Editing a nanobody against RNA polymerase subunit alpha

The target is DNA-directed RNA polymerase subunit alpha, possibly a single domain of it: MMFAEVEMKLAQYAQWAGNPLRPLNFPGRSIYARAIPDTIDEDALPALSDEEARAVGNALLALKQHQPQSHRAIEARFFFRMADDEIGRRCGLGTRKRVHEIRQRGYAFLQGRLSV

The starting binder is a nanobody of 122 residues: QVQLQESGGGLVQAGGSLRLSCAAAGRTSSIRRMGWFRQAPGKEREFVGTMILHLGSTYYADSVKGRFIISRDNAKNTVYLQMNSLKPEDTAVYYCAALTVDPSGRRHRLYWGQGTQVTVSS

Structure prediction before any mutation:
């Protein structure tokens, strides 16, 4: 996996940003608010420090400015847990293969920004 | 703790627009997401949209995509829901929600506002 370290940082950042889970991370029609617990504990990845998380977030903001399609695909993958075919349909980014290419380009950008 | 206060609900004709506000108070630095849900009479509360606060990224339910816009005012700890091209089916109580994350990144807690009524007449 060429970008495993970037993908790990993105997963850790999503956890920090309040995403891994269910409460506000809903694809359109799958979860009713009534089923959401008030508190969720996670078997989680090692936490990023606030400093590390802000570095990842700032890299993502730079990605958004320079490669908006890559940012959208990565956002959908890590913060909304969409598979690549769903990303293609819901974000207007084409086929599963095209979405995969778009994400890989974004990972390369982030790798350069995060020195990983 | 976090307190959320919605405002801006009311009666509007179909095709019209309305802007809801949600002001957050308390331990607002722990809030990482904010979003909107709605509940029509006799229905389950359903997701409308959410924003990842640090990134400003938004995501919407298919039924409102292209018509509703979430924005924020960083200086006031306030998020907005701009609702355009309103339909009678949008009639509901709209709830603001905020997700906090503790320093370990492991504990997530969801807070709700009390809701504001939106009624769209034919």
């Amino acid at each position: 996996m060429m970008f495993a370290e970037v993908e790990m940082k993105l997963a850790q950042y999503a956890q920090w940003a309040g995403n891994p889970l269910r409460p506000l991370n809903f694809p359109g029609r799958s979860i009713y608010a009534r089923a959401i617990p008030d508190t969720i504990d996670e078997d989680a990845l090692p936490a990023l420090s606030d400093e590390e998380a802000r570095a990842v977030g700032n890299a993502l903001l730079a990605l958004k400015q320079h490669q908006p399609q890559s940012h959208r695909a990565i956002e959908a993958r890590f913060f909304f847990r969409m598979a690549d075919d769903e990303i293609g349909r819901r974000c207007g980014l084409g086929t599963r293969k095209r979405v995969h290419e778009i994400r890989q380009r974004g990972y390369a950008f982030l790798q350069g920004r995060l020195s990983v | 703790q976090v307190q959320l206060q919605e405002s801006g609900g009311g009666l509007v004709q179909a095709g019209g627009s309305l802007r809801l506000s949600c002001a957050a108070a308390g331990r607002t630095s722990s809030i990482r997401r904010m979003g909107w849900f709605r509940q029509a009479p006799g229905k389950e509360r359903e997701f409308v949209g959410t924003m990842i606060l640090h990134l400003g990224s938004t995501y919407y339910a298919d039924s409102v995509k292209g018509r509703f816009i979430i924005s924020r005012d960083n200086a006031k700890n306030t998020v907005y829901l701009q609702m355009n091209s309103l339909k009678p089916e949008d009639t509901a109580v709209y709830y603001c929600a905020a997700l906090t994350v503790d320093p370990s990144g492991r504990r997530h807690r969801l807070y709700w506002g009390q809701g504001t009524q939106v009624t769209v007449s034919s």

The site spans helical target residues, including Y13, W16, L60, L61, F79 and F80, and loops around G18 and D41. Numbering runs sequentially along each chain rather than by an antibody scheme, and edits always refer to the binder. Every structure and binding effect here is computed, not measured. The starting design is the first running best.

Does the binder bind better with L55W? In CDR2, L55 nestles against the target's Y13, G57, L60, L61 and F79. No, predicted binding is worse, and no reliable pose emerges. Tryptophan is probably too bulky for a hydrophobic pocket that accommodates leucine.

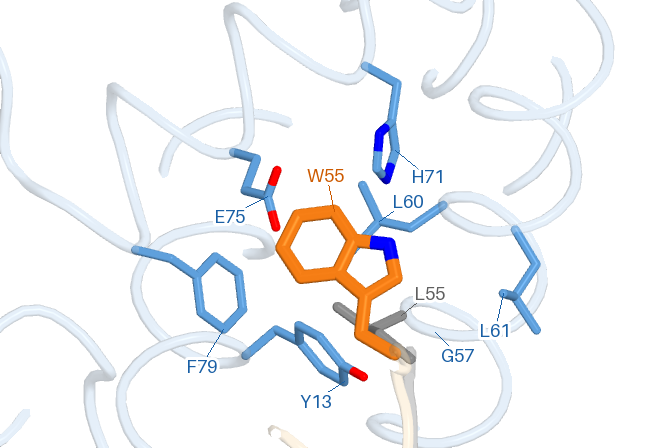
L55W beside target Y13, L60, L61 and F79, with the old side chain gray, the new one orange and target residues blue. Each close-up shows one of several predicted models, with close polar atoms joined by dashes; the text follows the consensus of the predictions, so the two can differ.

What does G56L do to affinity? G56, in CDR2, only grazes the target's K64. The edit lowers predicted affinity and leaves the placement uncertain. Lost contacts explain little; the loop may need glycine's backbone freedom.

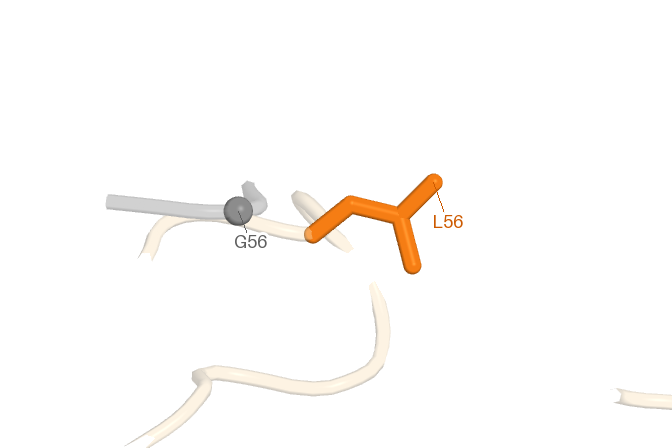
G56L, with no target residue near enough to draw.

Does the V101L variant retain less affinity than the running best? V101, in CDR3, brushes the target's Q15, W16 and G18. No, it is predicted to hold more. L101 rests against target W16, presumably because the longer side chain reaches the ring. V101L is carried forward.

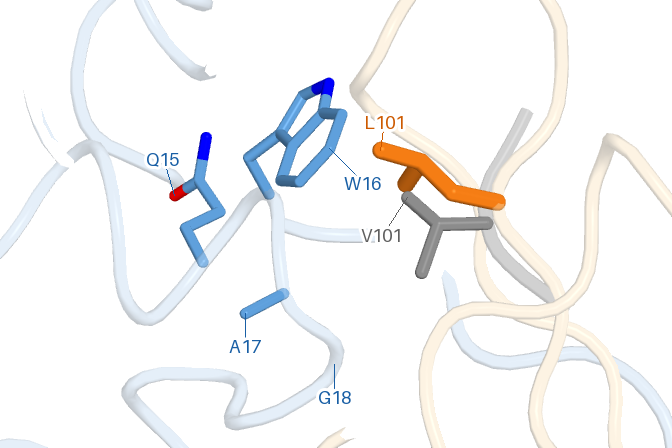
V101L beside target Q15, W16, A17 and G18.

Does a variant with S57D, T58A and L110P hold the target more tightly? In CDR2, S57 hydrogen bonds to target E75, while T58 has no steady partner. In CDR3, L110 touches target F26 and pairs backbones with D38. Seemingly not; its modelled grip loosens greatly, without a dependable pose. Aspartate could repel E75, and proline lacks a backbone hydrogen to donate, but the effects cannot be separated.

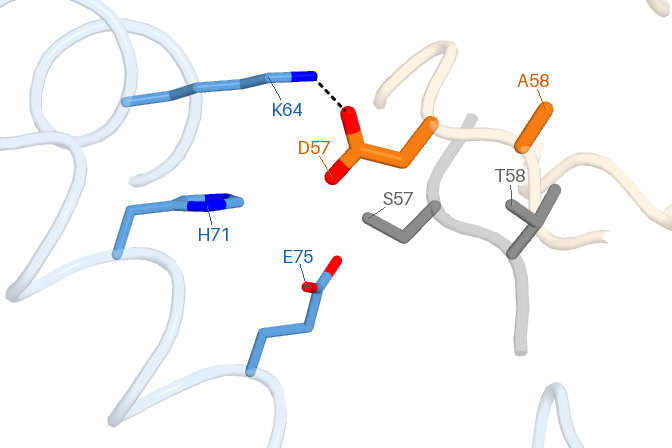
S57D and T58A beside target K64, H71 and E75.

What does R109Y do to the interaction? R109, in CDR3, skims the target's D38 and T39. Nothing notable; the predicted interaction holds. Tyrosine makes equally faint contact, suggesting a peripheral position, although binder R107 loses its salt bridge to target D41. The edit is not kept.

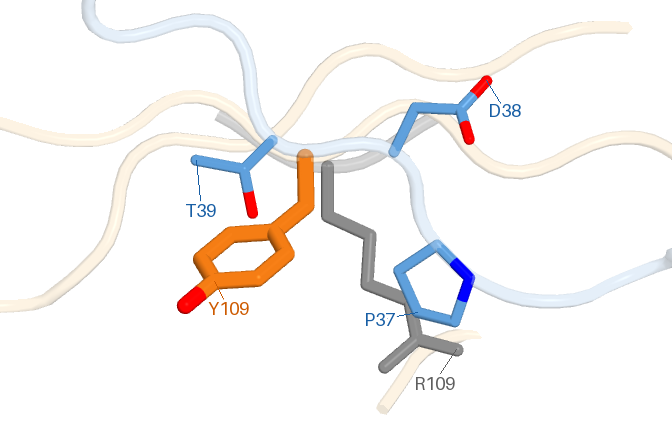
R109Y beside target P37, D38 and T39.

What happens to binding with R32T, R33V and H108K? In CDR1, R32 lies against target W16 and A17, hydrogen bonds to W16's backbone and forms a salt bridge with target D50. R33 bonds to target G18's backbone and touches F26. In CDR3, H108 hydrogen bonds to target Q15, I40 and E42 and touches P20. Predicted binding falls sharply, with no trustworthy pose. Short side chains probably cannot replace the arginines' bonds, though no single edit can be blamed.

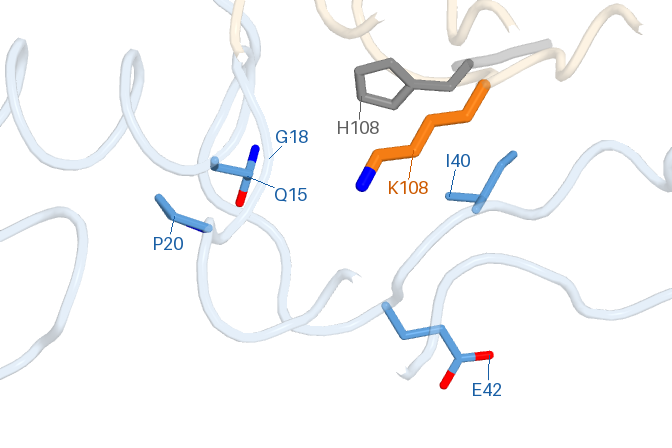
H108K beside target Q15, P20, I40 and E42.

Does the binder bind better with L101E? L101 leans on the target's W16. No, predicted binding is far worse, and the binder finds no convincing position. A charged carboxylate likely suits this aromatic surface poorly, where valine and leucine are both accommodated.

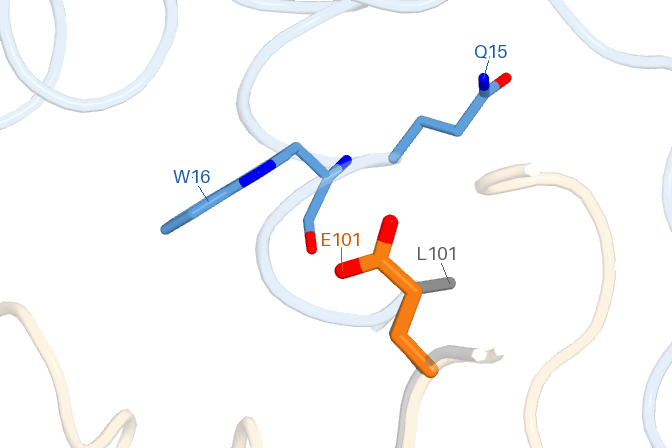
L101E beside target Q15 and W16.

What do I52L, L55Y and Y59R, all in CDR2, do to affinity? I52 contacts target F79 and F80, L55 fills its pocket, and Y59 covers target F80 and M82 while hydrogen bonding to E75. They lower predicted affinity steeply, leaving no reliable pose. Tyrosine may crowd the pocket as tryptophan seems to, but the other edits could contribute.

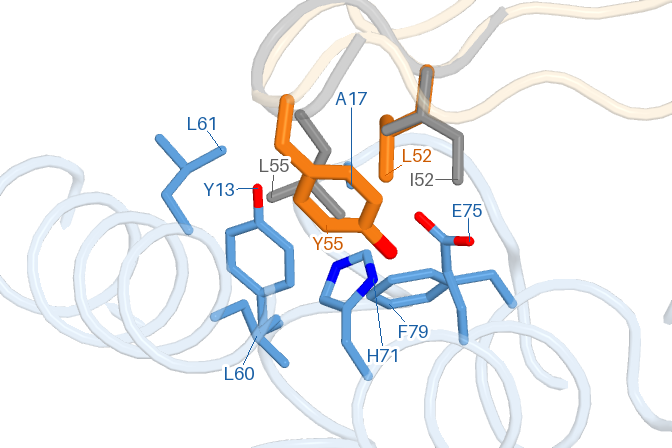
L55Y and I52L laid onto the earlier design's pose, beside target Y13, L60, L61 and F79.

Does the H108D variant retain less affinity than the running best? H108 sits among the target's Q15, P20, I40 and E42. Yes, it is predicted to retain far less, and its placement is uncertain. Putting a negative charge beside target E42 is a plausible cause.

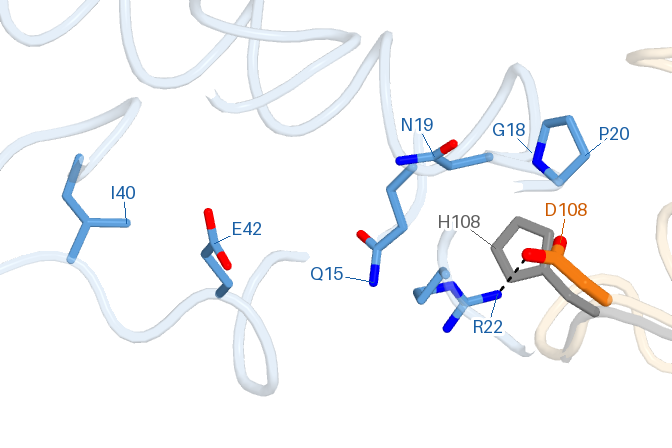
H108D beside target Q15, P20, I40 and E42.

Does the R107L variant hold the target more tightly? R107, in CDR3, touches target T39 and forms a salt bridge with D41. Seemingly not; its modelled grip stays similar, and the edit is dropped. Leucine makes no steady contact, so the bridge appears dispensable, as R109Y also suggests.

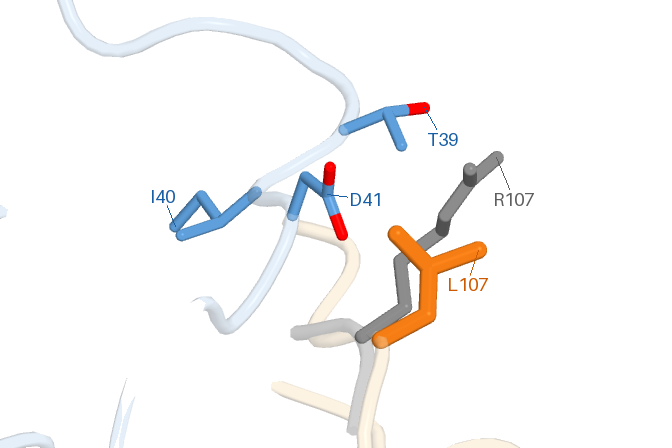
R107L beside target T39, I40 and D41.

What does L55W do to the interaction now that the binder carries V101L? L55 still contacts target Y13, G57, L60, L61 and F79. It greatly loosens the predicted interaction, again without a dependable pose. The gain in CDR3 apparently cannot offset an overfilled pocket.

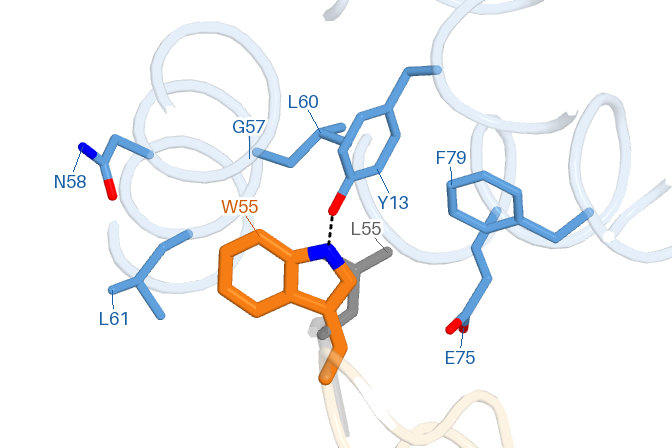
L55W beside target Y13, G57, L60, L61 and F79.

What happens to binding with T50D, H54Q and H108S? In CDR2, T50 grazes target F26 and F80, while H54 hydrogen bonds to target Y13 and touches W16, R54 and G57. H108 has its bonds to target Q15, I40 and E42. Predicted binding rises greatly, and all three edits are carried forward.

The pose shifts. Binder D50 touches target L21 and hydrogen bonds to its backbone, Q54 keeps the Y13 bond, and S108 pairs backbones with target T39. Binder R33 gains bonds to the backbone of target A17 and N19, while L101 leaves W16, among other losses. Better hydrogen bonding along the target's A17 to L21 stretch may explain the gain, but no edit earns the credit alone.

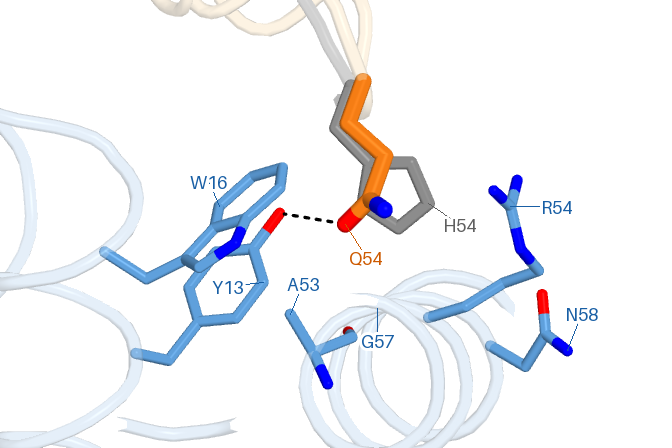
H54Q beside target Y13, W16, R54 and G57.

Does the binder bind better with R32K? R32 still touches target W16 and A17, bonds to W16's backbone and pairs with target D50. No, predicted binding is far worse. Lysine keeps only the A17 contact, and binder Q54 loses target Y13, despite some new contacts elsewhere. Charge alone seems insufficient: arginine's broad guanidinium group can serve several partners at once.

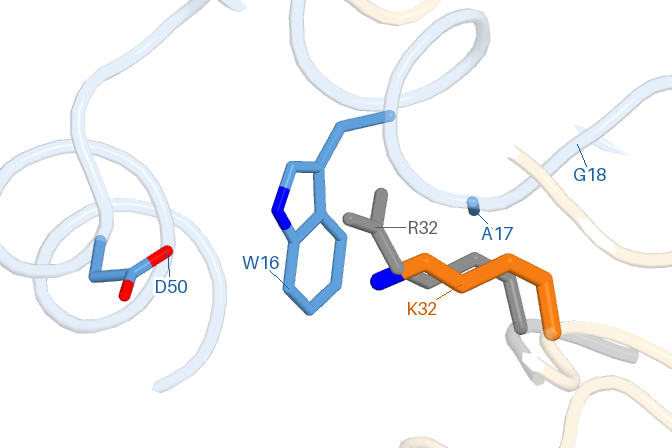
R32K beside target W16, A17 and D50.

What does G35F do to affinity? G35, at the end of CDR1, lightly touches target L21. It lowers predicted affinity sharply, with no convincing pose. A large ring probably collides with that loop or disturbs the binder's own packing.

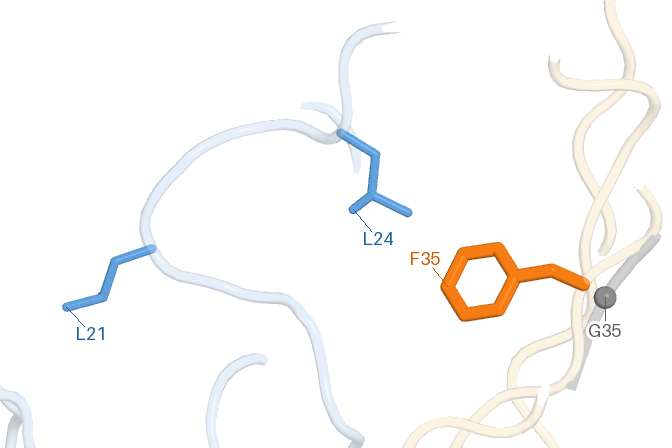
G35F beside target L21 and L24.

Does a variant with D50I, I52L and R106Y retain less affinity than the running best? Binder D50 bonds to target L21's backbone, and I52 contacts target F79 and F80. R106, in CDR3, touches target A44 and pairs backbones with D41. Yes, it is predicted to retain far less, and no reliable pose emerges. Isoleucine cannot make aspartate's side-chain hydrogen bond, one possible cause among three edits.

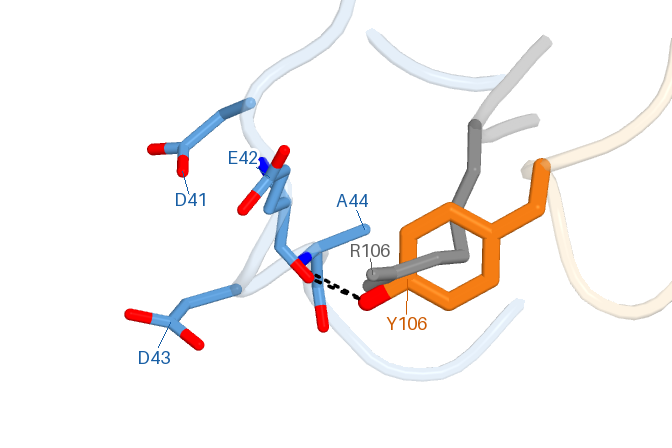
R106Y beside target D41, E42, D43 and A44.

Does I52L alone make the binder hold on more tightly? I52 rests on the target's F79 and F80. Seemingly yes; the modelled grip improves, and I52L is carried forward. L52 contacts target A17 and F79, while binder D50 picks up F80 and R107 loses a salt bridge to target D38. Leucine's branching may fit this gap better, so the earlier losses involving I52L likely stem from the accompanying edits.

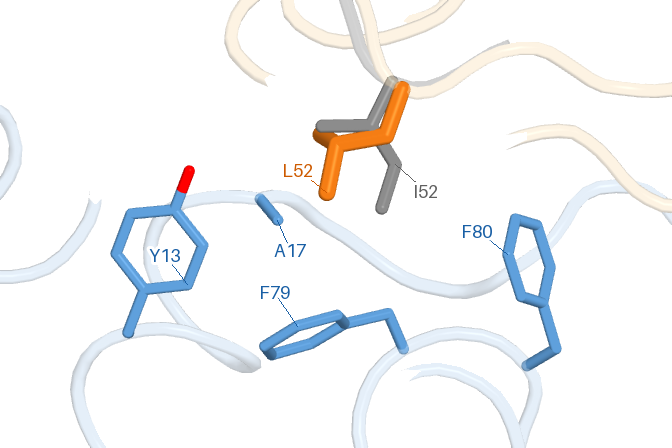
I52L beside target Y13, A17, F79 and F80.

What do R32L, Y59M and L99T do to the interaction? R32 engages target W16, A17 and D50, and Y59 lies against target R22, F80, M82 and R90. L99, in CDR3, touches target G18 and L21. They greatly loosen the predicted interaction, leaving the placement uncertain. Given R32K, losing arginine may suffice, though the other edits could also cost packing.

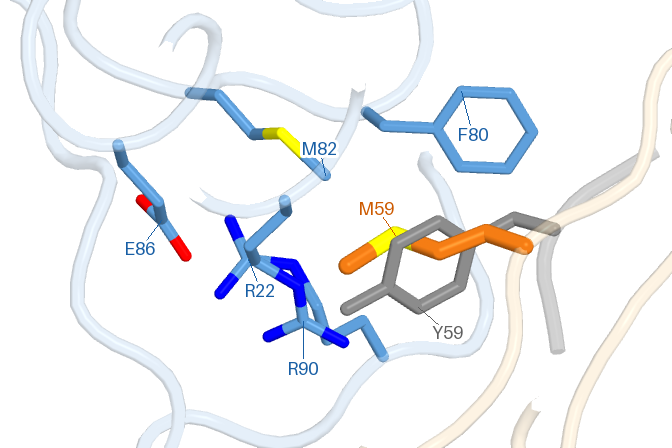
Y59M beside target R22, F80, M82 and R90.

What happens to binding with Y59R, P103D and S108P? Y59 contacts target R22, F80, M82 and R90. In CDR3, P103 brushes target A47 and L48, and S108 brushes P37. Predicted binding drops steeply, without a trustworthy pose. Arginine could be repelled by target R22 and R90, and moving prolines could reshape CDR3; neither effect is isolated.

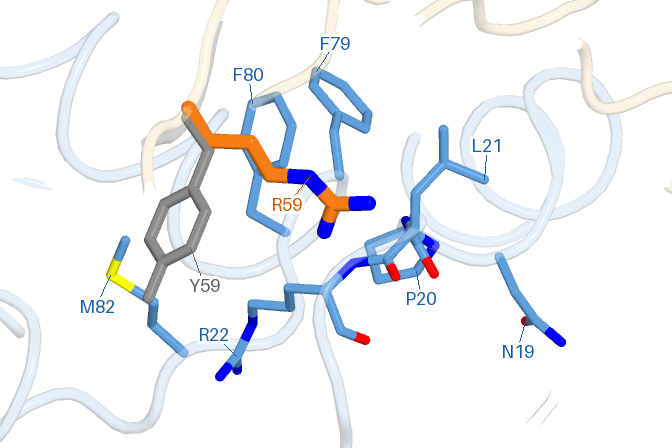
Y59R laid onto the earlier design's pose, beside target R22, F80 and M82.

Does the binder bind better with Q54N? Q54 hydrogen bonds to target Y13 and packs against Y13 and W16. No, predicted binding is worse. Asparagine keeps the bond and the W16 contact but stops packing on Y13. Binder S104 gains a bond to target Q15, while R32 loses its salt bridge to target D50. The shorter side chain may pull the interface out of alignment.

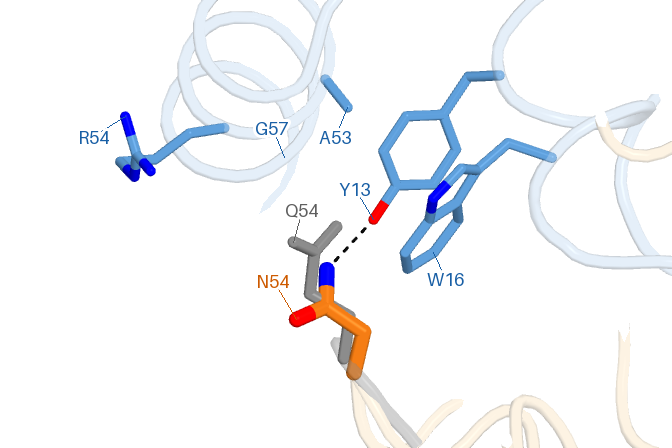
Q54N beside target Y13, W16, R54 and G57.

The best design overall carries T50D, I52L, H54Q, V101L and H108S, and is predicted to bind far better than the start, with a confidently modelled interface: QVQLQESGGGLVQAGGSLRLSCAAAGRTSSIRRMGWFRQAPGKEREFVGDMLLQLGSTYYADSVKGRFIISRDNAKNTVYLQMNSLKPEDTAVYYCAALTLDPSGRRSRLYWGQGTQVTVSS

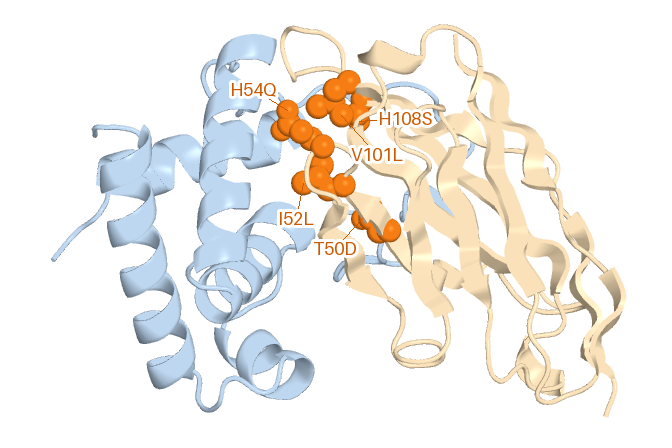
The final complex, with the target pale blue, the binder pale orange and side chains that differ from the start as orange spheres.

The predictions favor a binder that holds this target mainly through CDR1 and CDR2. They favor arginine at binder position 32 for target W16 and D50, leucine at 55 in the pocket between target Y13, L60, L61 and F79, leucine at 52 beside target A17 and F79, and glutamine over asparagine at 54. Leucine also suits 101, though its advantage is tested only before the pose shifts. Binder D50 and S108 are supported only as a set with Q54. Binder R33, bonding to the target's backbone, and Y59, covering target F80 and M82, look worth keeping but are never edited alone.

The predictions disfavor large aromatics at binder positions 35 and 55, leucine in place of G56, lysine at 32, and acids at 101 or 108. Positions 107 and 109 appear tolerant, with little predicted change from the edits tried there.